# Mutational analysis of a minibinder against an Acetobacter type VI secretion-associated protein

The binder covered a surface of the Acetobacter type VI secretion-associated protein where helices and loops present hydrophobic side chains among charged ones.

Target sequence: MAGMTGQFGFYGKLPVRGDFVRRGLSEGVVSGWHEWICRNFAYARTAVASEWEKGWLVAPVWRFSLPSGQLTDMAVSGLVMPSVDKVGRYFPFLVCVEGEAVIPQNDMVWDEVELFCREALMYDQDPEVLLARIQTLVPSAGEIPSDGMWFTEGNDSIPAQTLVCPGLPEQEAFVKLFWA

Starting binder, a helical design of 67 residues: REERRRLNLIRFTARVLRAMEARVAAGDNEPTDDEFSASFDLSNRERVAFARAFLEELEEAEARREQ

Predicted structure:
């Protein structure tokens, strides 16, 4: 399974670029993720209204493990971080592994991934440098859950928690990931 | 660590402010239709004013915790 198994890839927006960045992920993952974010961003804009931007600026990082059939035909484990592009357009930054099971909670490898992503957000880091750093890491193996598992350490308004999701969070369930 | 998370939020907000200020300085005051999903209710000058106020709020809260 060339180019898909056991390696990190990413998709989303970083402040160093004025458009989407994509590395090492299949079309299925990128398309599914993009459509999921866009439809639920549209819902959240209406549901959260004037508090949308303030909430996004402080929204927490989530880690997740998804069984096959939720996002794509394959299992996907990763993290999602609130982000922004060079010109101030909001879109999350996804780092994930396709087809590998991981246990993201209290995982040192995913702690390092998160650190590298935060540094990329804070500094003018070339996405190729970020890719090289992340790909020095080897994702942990683990059992794929039967439902999606989502974990966050939260923020001042959203408590640290684990969610069990039979499908991708939609509408109000999506809003609860990022808006208190 | 909690302190690190709060500093990261301050830094992220500051980065957003810098991006919006650059757009306003270039004369780009009105968001385009492709920004509808995020912040179409405000001009870019209004977004700058909001981000400055919010960054100040975050920095004041952090200063109080350090005392």
């Amino acid at each position: 399974m060339a180019g898909m198994t056991g390696q990190f890839g990413f998709y989303g927006k970083l402040p160093v670029r004025g458009d989407f960045v994509r590395r090492g992920l299949s079309e299925g993952v990128v398309s599914g993720w993009h459509e999921w974010i866009c439809r639920n961003f549209a819902y959240a804009r209406t549901a959260v209204a004037s508090e949308w931007e303030k909430g996004w600026l402080v929204a927490p990082v989530w880690r997740f493990s998804l069984p096959s059939g939720q996002l794509t035909d394959m299992a996907v484990s990763g993290l999602v971080m609130p982000s922004v592009d060079k010109v101030g357009r909001y879109f999350p930054f996804l780092v994930c592994v396709e087809g590998e099971a991981v246990i993201p909670q209290n995982d040192m490898v995913w702690d390092e991934v998160e650190l590298f992503c935060r540094e990329a957000l804070m500094y003018d880091q070339d996405p190729e440098v970020l890719l090289a750093r992340i790909q020095t890491l080897v994702p942990s193996a683990g059992e794929i859950p039967s439902d999606g598992m989502w974990f966050t350490e939260g923020n001042d308004s959203i408590p640290a928690q684990t969610l069990v999701c039979p499908g991708l969070p939609e509408q109000e369930a999506f809003v609860k990931l990022f808006w208190a | 660590r909690e302190e690190r998370r709060r500093l990261n939020l301050i830094r992220f907000t500051a980065r957003v402010l810098r991006a919006m200020e650059a757009r306003v300085a270039a004369g780009d005051n009105e968001p385009t239709d492709d920004e509808f999903s995020a912040s179409f209710d405000l001009s870019n000058r209004e977004r700058v004013a909001f981000a400055r106020a919010f960054l100040e709020e975050l920095e004041e809260a952090e200063a109080r915790r350090e005392q």

All complexes were modeled, and every binding outcome is a prediction drawn from them rather than a measurement. Each variant was made from the incumbent, the best design up to that point, and compared with it. Mutations always refer to the binder.

## S39E

The S39E variant underperformed the starting design in silico. The serine, in helix 2, had only grazed target R45. Although glutamate might be expected to pair with arginine, the variant could not be placed reliably on the target, leaving the cause unclear.

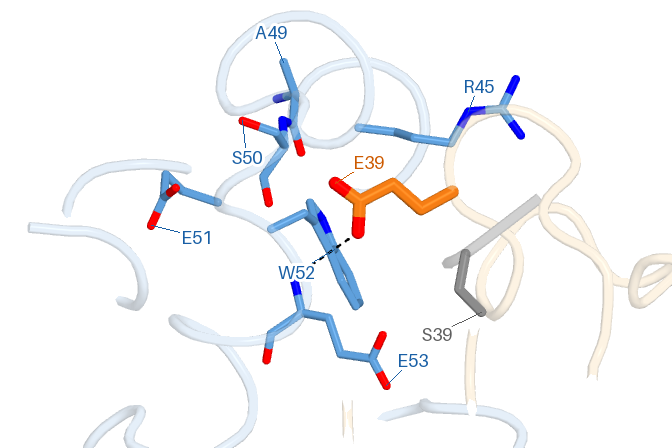
S39E near target R45, A49, W52 and E53, with the old side chain gray, the new one orange and target residues blue. Each close-up shows one of several predicted models, with close polar atoms joined by dashes; the discussion ignores those that don't recur across predictions.

## F12Y and S37I

Together, F12Y and S37I were computed to be strongly unfavorable. Binder F12, in helix 1, had nestled among target L57, P82, S83, V84 and L121, whereas S37 in helix 2 had no lasting contact. No dependable binding mode emerged. A hydroxyl may suit that largely nonpolar pocket poorly, but this variant did not separate the mutations.

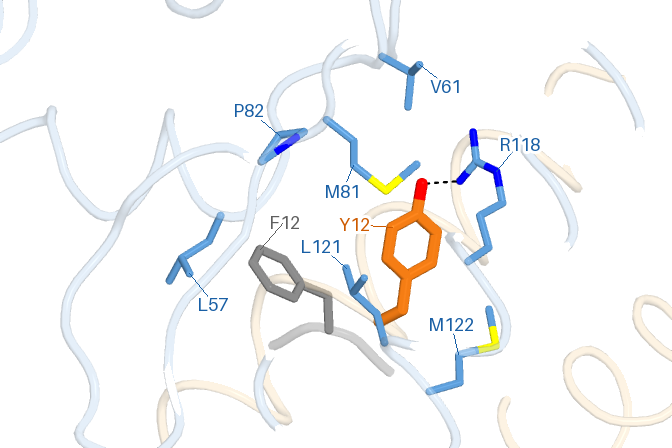
F12Y with target L57, P82, L121 and M122.

## S39A

S39A underperformed by a wide margin in silico. Alanine removed the hydroxyl from a side chain lightly touching target R45, and the binder's placement became uncertain. So faint a contact did not readily explain so large a loss.

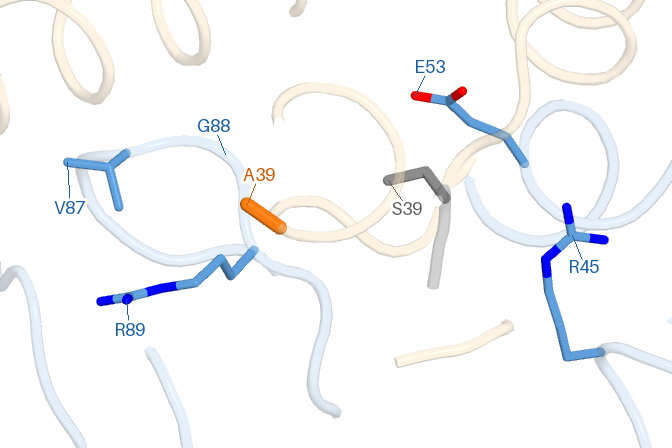
S39A near target R45, E53 and R89, with the variant laid onto the earlier design's pose.

## R15V

R15V greatly outperformed the starting design in silico and became the incumbent. In helix 1, the arginine had rested against target P15 and formed a salt bridge with target D124. Valine kept only the P15 contact. Elsewhere, binder E35 gained a backbone hydrogen bond to target R45 and binder F36 met target Y90, while binder R65 lost its salt bridge with target D156.

A compact nonpolar side chain plausibly suited the proline ring better. Exposed salt bridges often contribute little, because water competes for both charges and a long side chain must give up mobility.

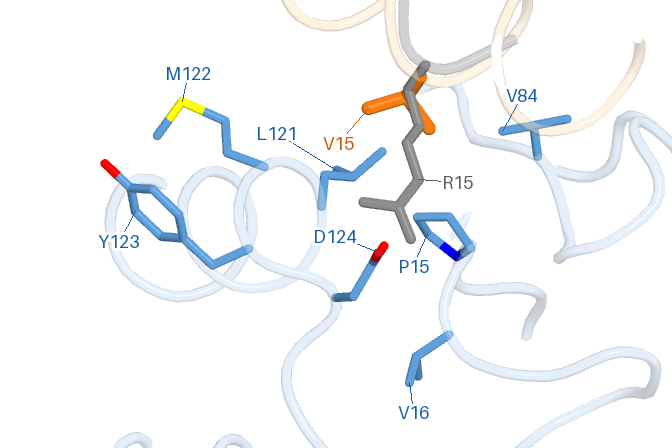
R15V with target P15, V84, L121 and D124.

## R23K and F54Q

Combining R23K with F54Q was computed to be highly unfavorable relative to the R15V incumbent. In helix 1, lysine stayed against target V87 but lacked arginine's hydrogen bond to that residue's backbone. In helix 3, F54 had covered target K54, L57 and V58; glutamine hydrogen-bonded to the K54 backbone but no longer reached V58. Either the missing arginine bond or the reduced hydrophobic cover could have been responsible.

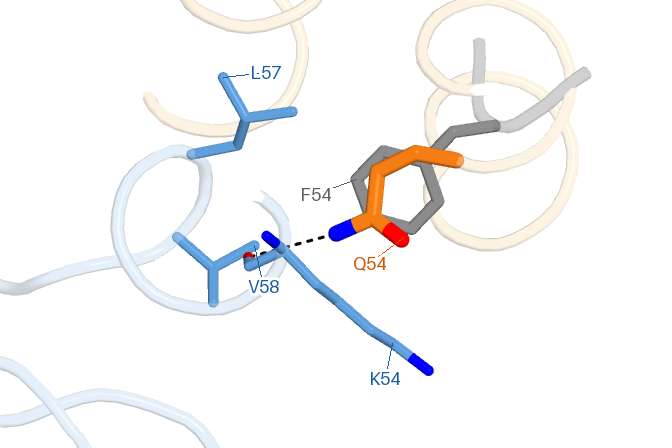
F54Q with target K54, L57 and V58.

## F50Y

With F50Y, the binder underperformed in silico. Either ring at this helix 3 position lay against target E53 and K54, so local contacts offered no explanation. Farther away, binder R5 lost target N155 and D156, and binder E35 lost its hydrogen bond to target R45, although binder T32 and F40 gained packing contacts.

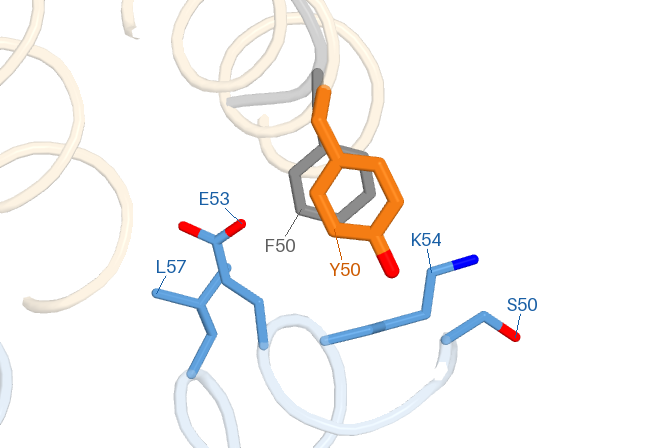
F50Y with target S50, E53, K54 and L57.

## R47V

R47V was computed to be severely unfavorable. From helix 3, the arginine had formed a salt bridge with target E53 and hydrogen bonds to target Y90 and the G88 backbone. Valine has neither the reach nor the polar groups for that network, which probably explains why the variant yielded no trustworthy complex.

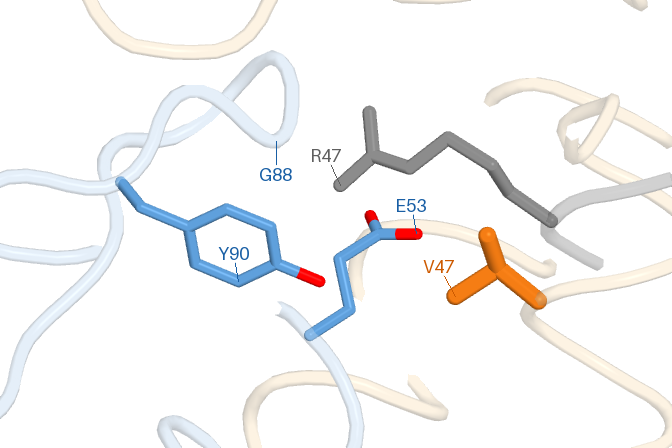
R47V with target E53, G88 and Y90.

## S39R

The S39R variant markedly underperformed in silico. In the incumbent, binder S39 hydrogen-bonded to target R45; with arginine, no binding mode was well defined. Charge repulsion may have contributed, but glutamate and alanine had also lost ground. A preference for a small, hydrogen-bonding side chain would fit all three results.

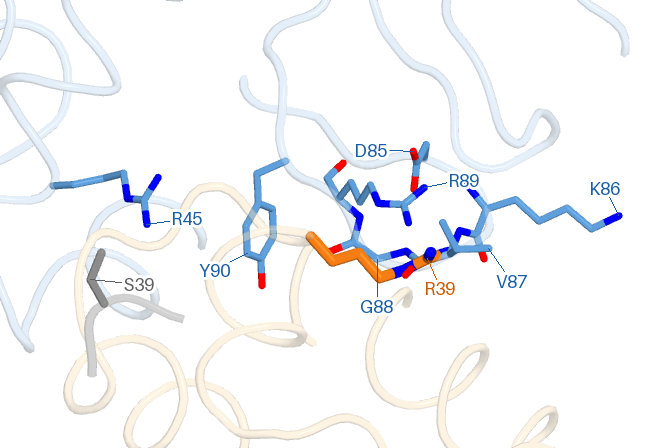
S39R near target R45, R89 and Y90, with the variant laid onto the earlier design's pose.

## F36Y and F50K

The pairing of F36Y and F50K was computed to be unfavorable. In helix 2, F36 had contacted target W52, E53 and Y90, whereas tyrosine lay against target F41 and W52. Lysine at binder position 50 gave up the packing on target E53 and K54 and merely brushed target S50. Hydrogen bonds from binder S39 to target R45 and from binder R47 to target Y90 also disappeared. Neither mutation could be blamed alone.

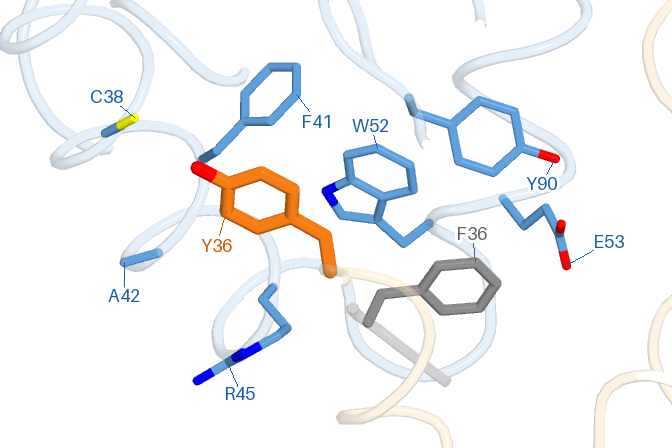
F36Y with target F41, W52, E53 and Y90.

## V16M

In silico, V16M underperformed heavily. This helix 1 valine had fitted against target L57, V84 and Y90, and the methionine variant could not be positioned with confidence. Because both side chains are hydrophobic, the likely problem was shape, with methionine too long for a space that accommodated a short, branched residue.

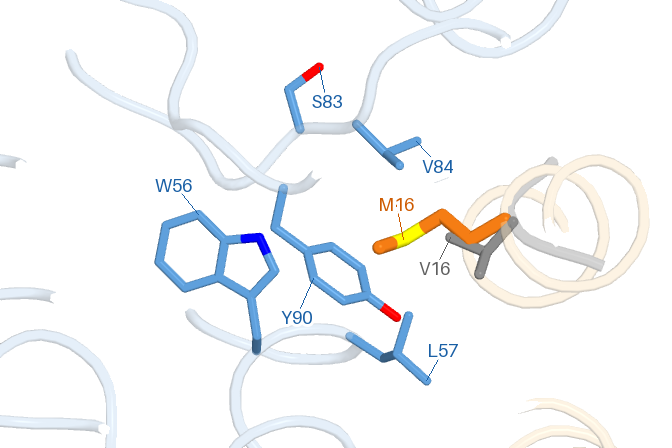
V16M with target W56, L57, V84 and Y90.

## F12Y

On its own, F12Y was computed to be strongly unfavorable. Tyrosine hydrogen-bonded to the backbone of target P82 and still touched P82 and L121, but lost target L57, S83 and V84. The binder shifted: its R5 and L9 met target E153 and N155, while its N8 and R11 left target R118 and M122. Accommodating the hydroxyl apparently cost the ring its close fit. F12Y could therefore have accounted for the earlier result with S37I, although S37I was never tested alone.

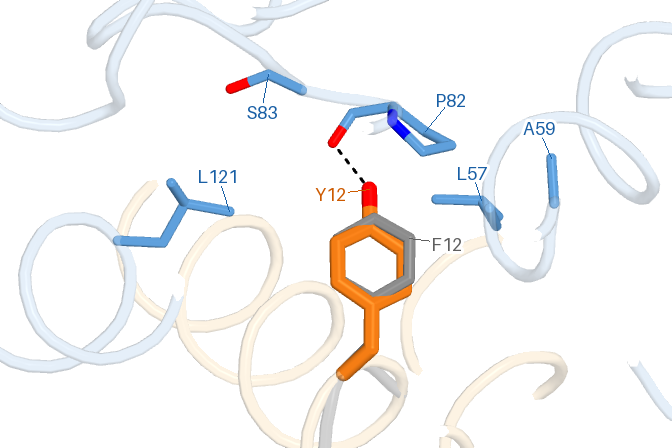
F12Y near target L57, P82, S83 and L121, with the old binder laid onto the new pose.

## E2N and T13S

A variant carrying E2N and T13S, both in helix 1, underperformed in silico. Asparagine removed a negative charge near target D156, and serine, like threonine, only skimmed target L57. Binder E35 lost its contacts with target R45 and R89, and binder F36 exchanged target W52 for H34. Relief of a like-charge pairing should ordinarily help, and the contacts at the mutated sites did not explain the decline.

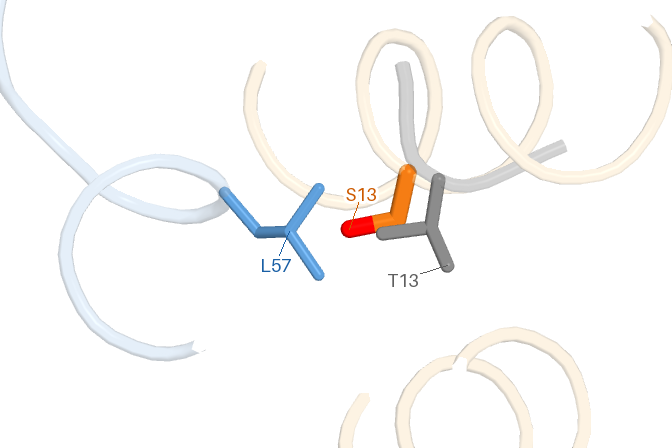
T13S beside target L57.

## L9N

L9N outperformed the incumbent in silico and was carried forward with R15V. Asparagine in helix 1 lay against target V58, as leucine had. Binder F12 added a contact with target W56 and binder F40 with target R45, while the backbone hydrogen bond from binder E35 to R45 was lost. The smaller, polar residue may have let helix 1 settle more closely, but its own contact gave no clear reason.

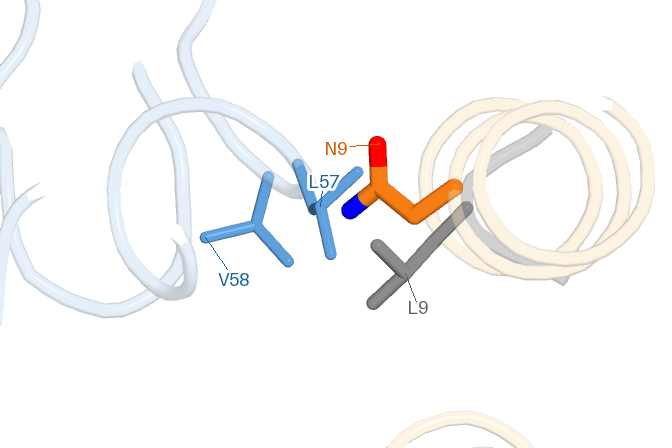
L9N with target L57 and V58.

## F40A

F40A was computed to be roughly neutral and was not retained. The helix 2 phenylalanine had leaned on target R45, A49 and W52, whereas alanine scarcely reached R45. New contacts may have compensated: binder F36 met target F41, binder A38 met target A49, and binder E57 formed a salt bridge with target K54. This ring thus appeared dispensable despite its place in the interface.

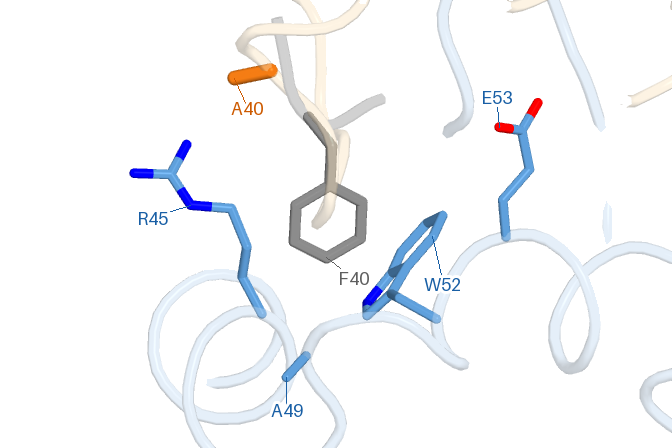
F40A with target R45, A49, W52 and E53.

## A51L and E66Q

A51L and E66Q were jointly computed to be favorable, and both entered the incumbent. Neither helix 3 position had made a persistent target contact. Leucine now lightly touched target E53, L57 and Y90, while glutamine remained out of contact. Binder T13 gained packing against target L57 and binder R47 against target E53, although binder F50 left L57 and binder R18 lost a salt bridge with target D124. Leucine may have filled spare room at the interface, but its effect was not separated from the charge removed by E66Q.

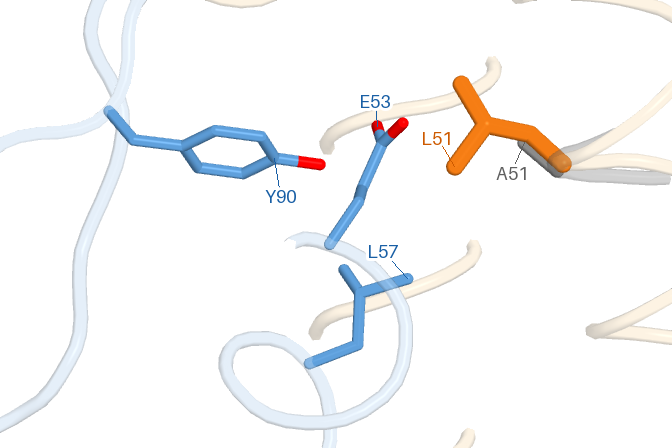
A51L with target E53, L57 and Y90.

## N9P and F36D

The variant with N9P and F36D underperformed in silico. Proline preserved the contact with target V58, though it tends to disrupt helices. Aspartate at binder position 36 abandoned the ring's contacts with target W52 and E53, instead forming a salt bridge with target K13 and touching target F20. Helix strain, lost aromatic packing or both may have outweighed the new charge pair.

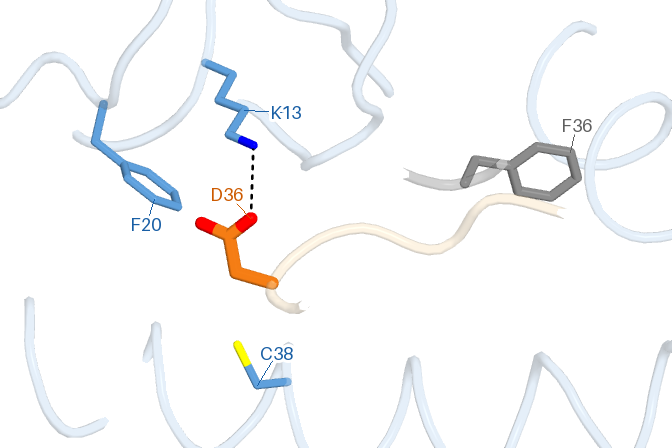
F36D near target K13, F20 and C38, with the old binder laid onto the new pose.

## F12S and R47A

F12S combined with R47A was computed to be very unfavorable. Serine made only glancing contact with target L57 and V58, in place of phenylalanine's extensive packing. Alanine retained none of arginine's interactions with target E53, G88 and Y90, and the binder adopted a different pose. The mutations were not separated here, but both positions had already been sensitive to single substitutions.

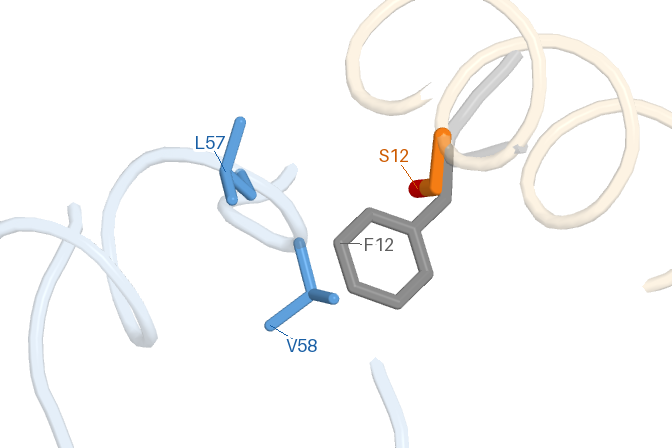
F12S near target L57 and V58, with the old binder laid onto the new pose.

## The design with L9N, R15V, A51L and E66Q

The best design overall carried L9N, R15V, A51L and E66Q. It far outperformed the start in silico, and its interface was predicted with confidence.

Final binder sequence: REERRRLNNIRFTAVVLRAMEARVAAGDNEPTDDEFSASFDLSNRERVAFLRAFLEELEEAEARRQQ

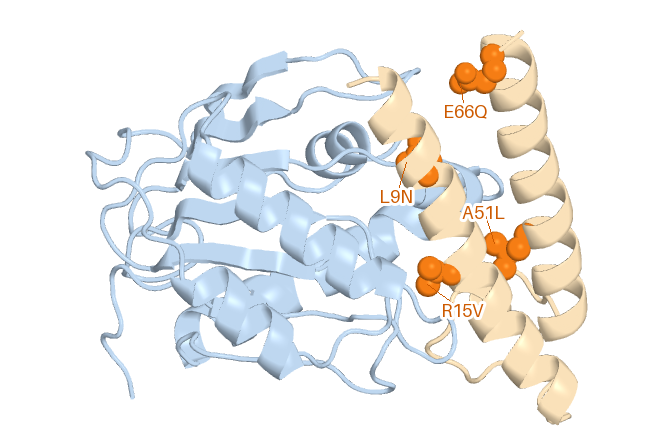
The whole final complex, with the target pale blue, the binder pale orange and side chains that differ from the start as orange spheres.

## What the predictions favored

The predictions favored a closely fitted hydrophobic center. Binder F12 occupied the pocket lined by target W56, L57, P82, S83, V84 and L121, with compact valines at binder position 16, against target L57, V84 and Y90, and at position 15, against target P15. The preferred polar anchors were arginine at binder position 47, linking target E53, G88 and Y90, and serine at position 39, beside target R45.

Around these, the binder fared better with phenylalanine than tyrosine at position 50, and with asparagine than leucine at position 9. Phenylalanines at 36 and 54, and leucine at 51 with glutamine at 66, were supported only by paired mutations, while position 40 tolerated alanine.

The predictions argued against adding a hydroxyl to binder F12 or F50, lengthening V16, shortening R47 or replacing S39. Variants that gained a hydrogen bond or salt bridge at a mutated site while giving up its aromatic packing were consistently computed to be unfavorable.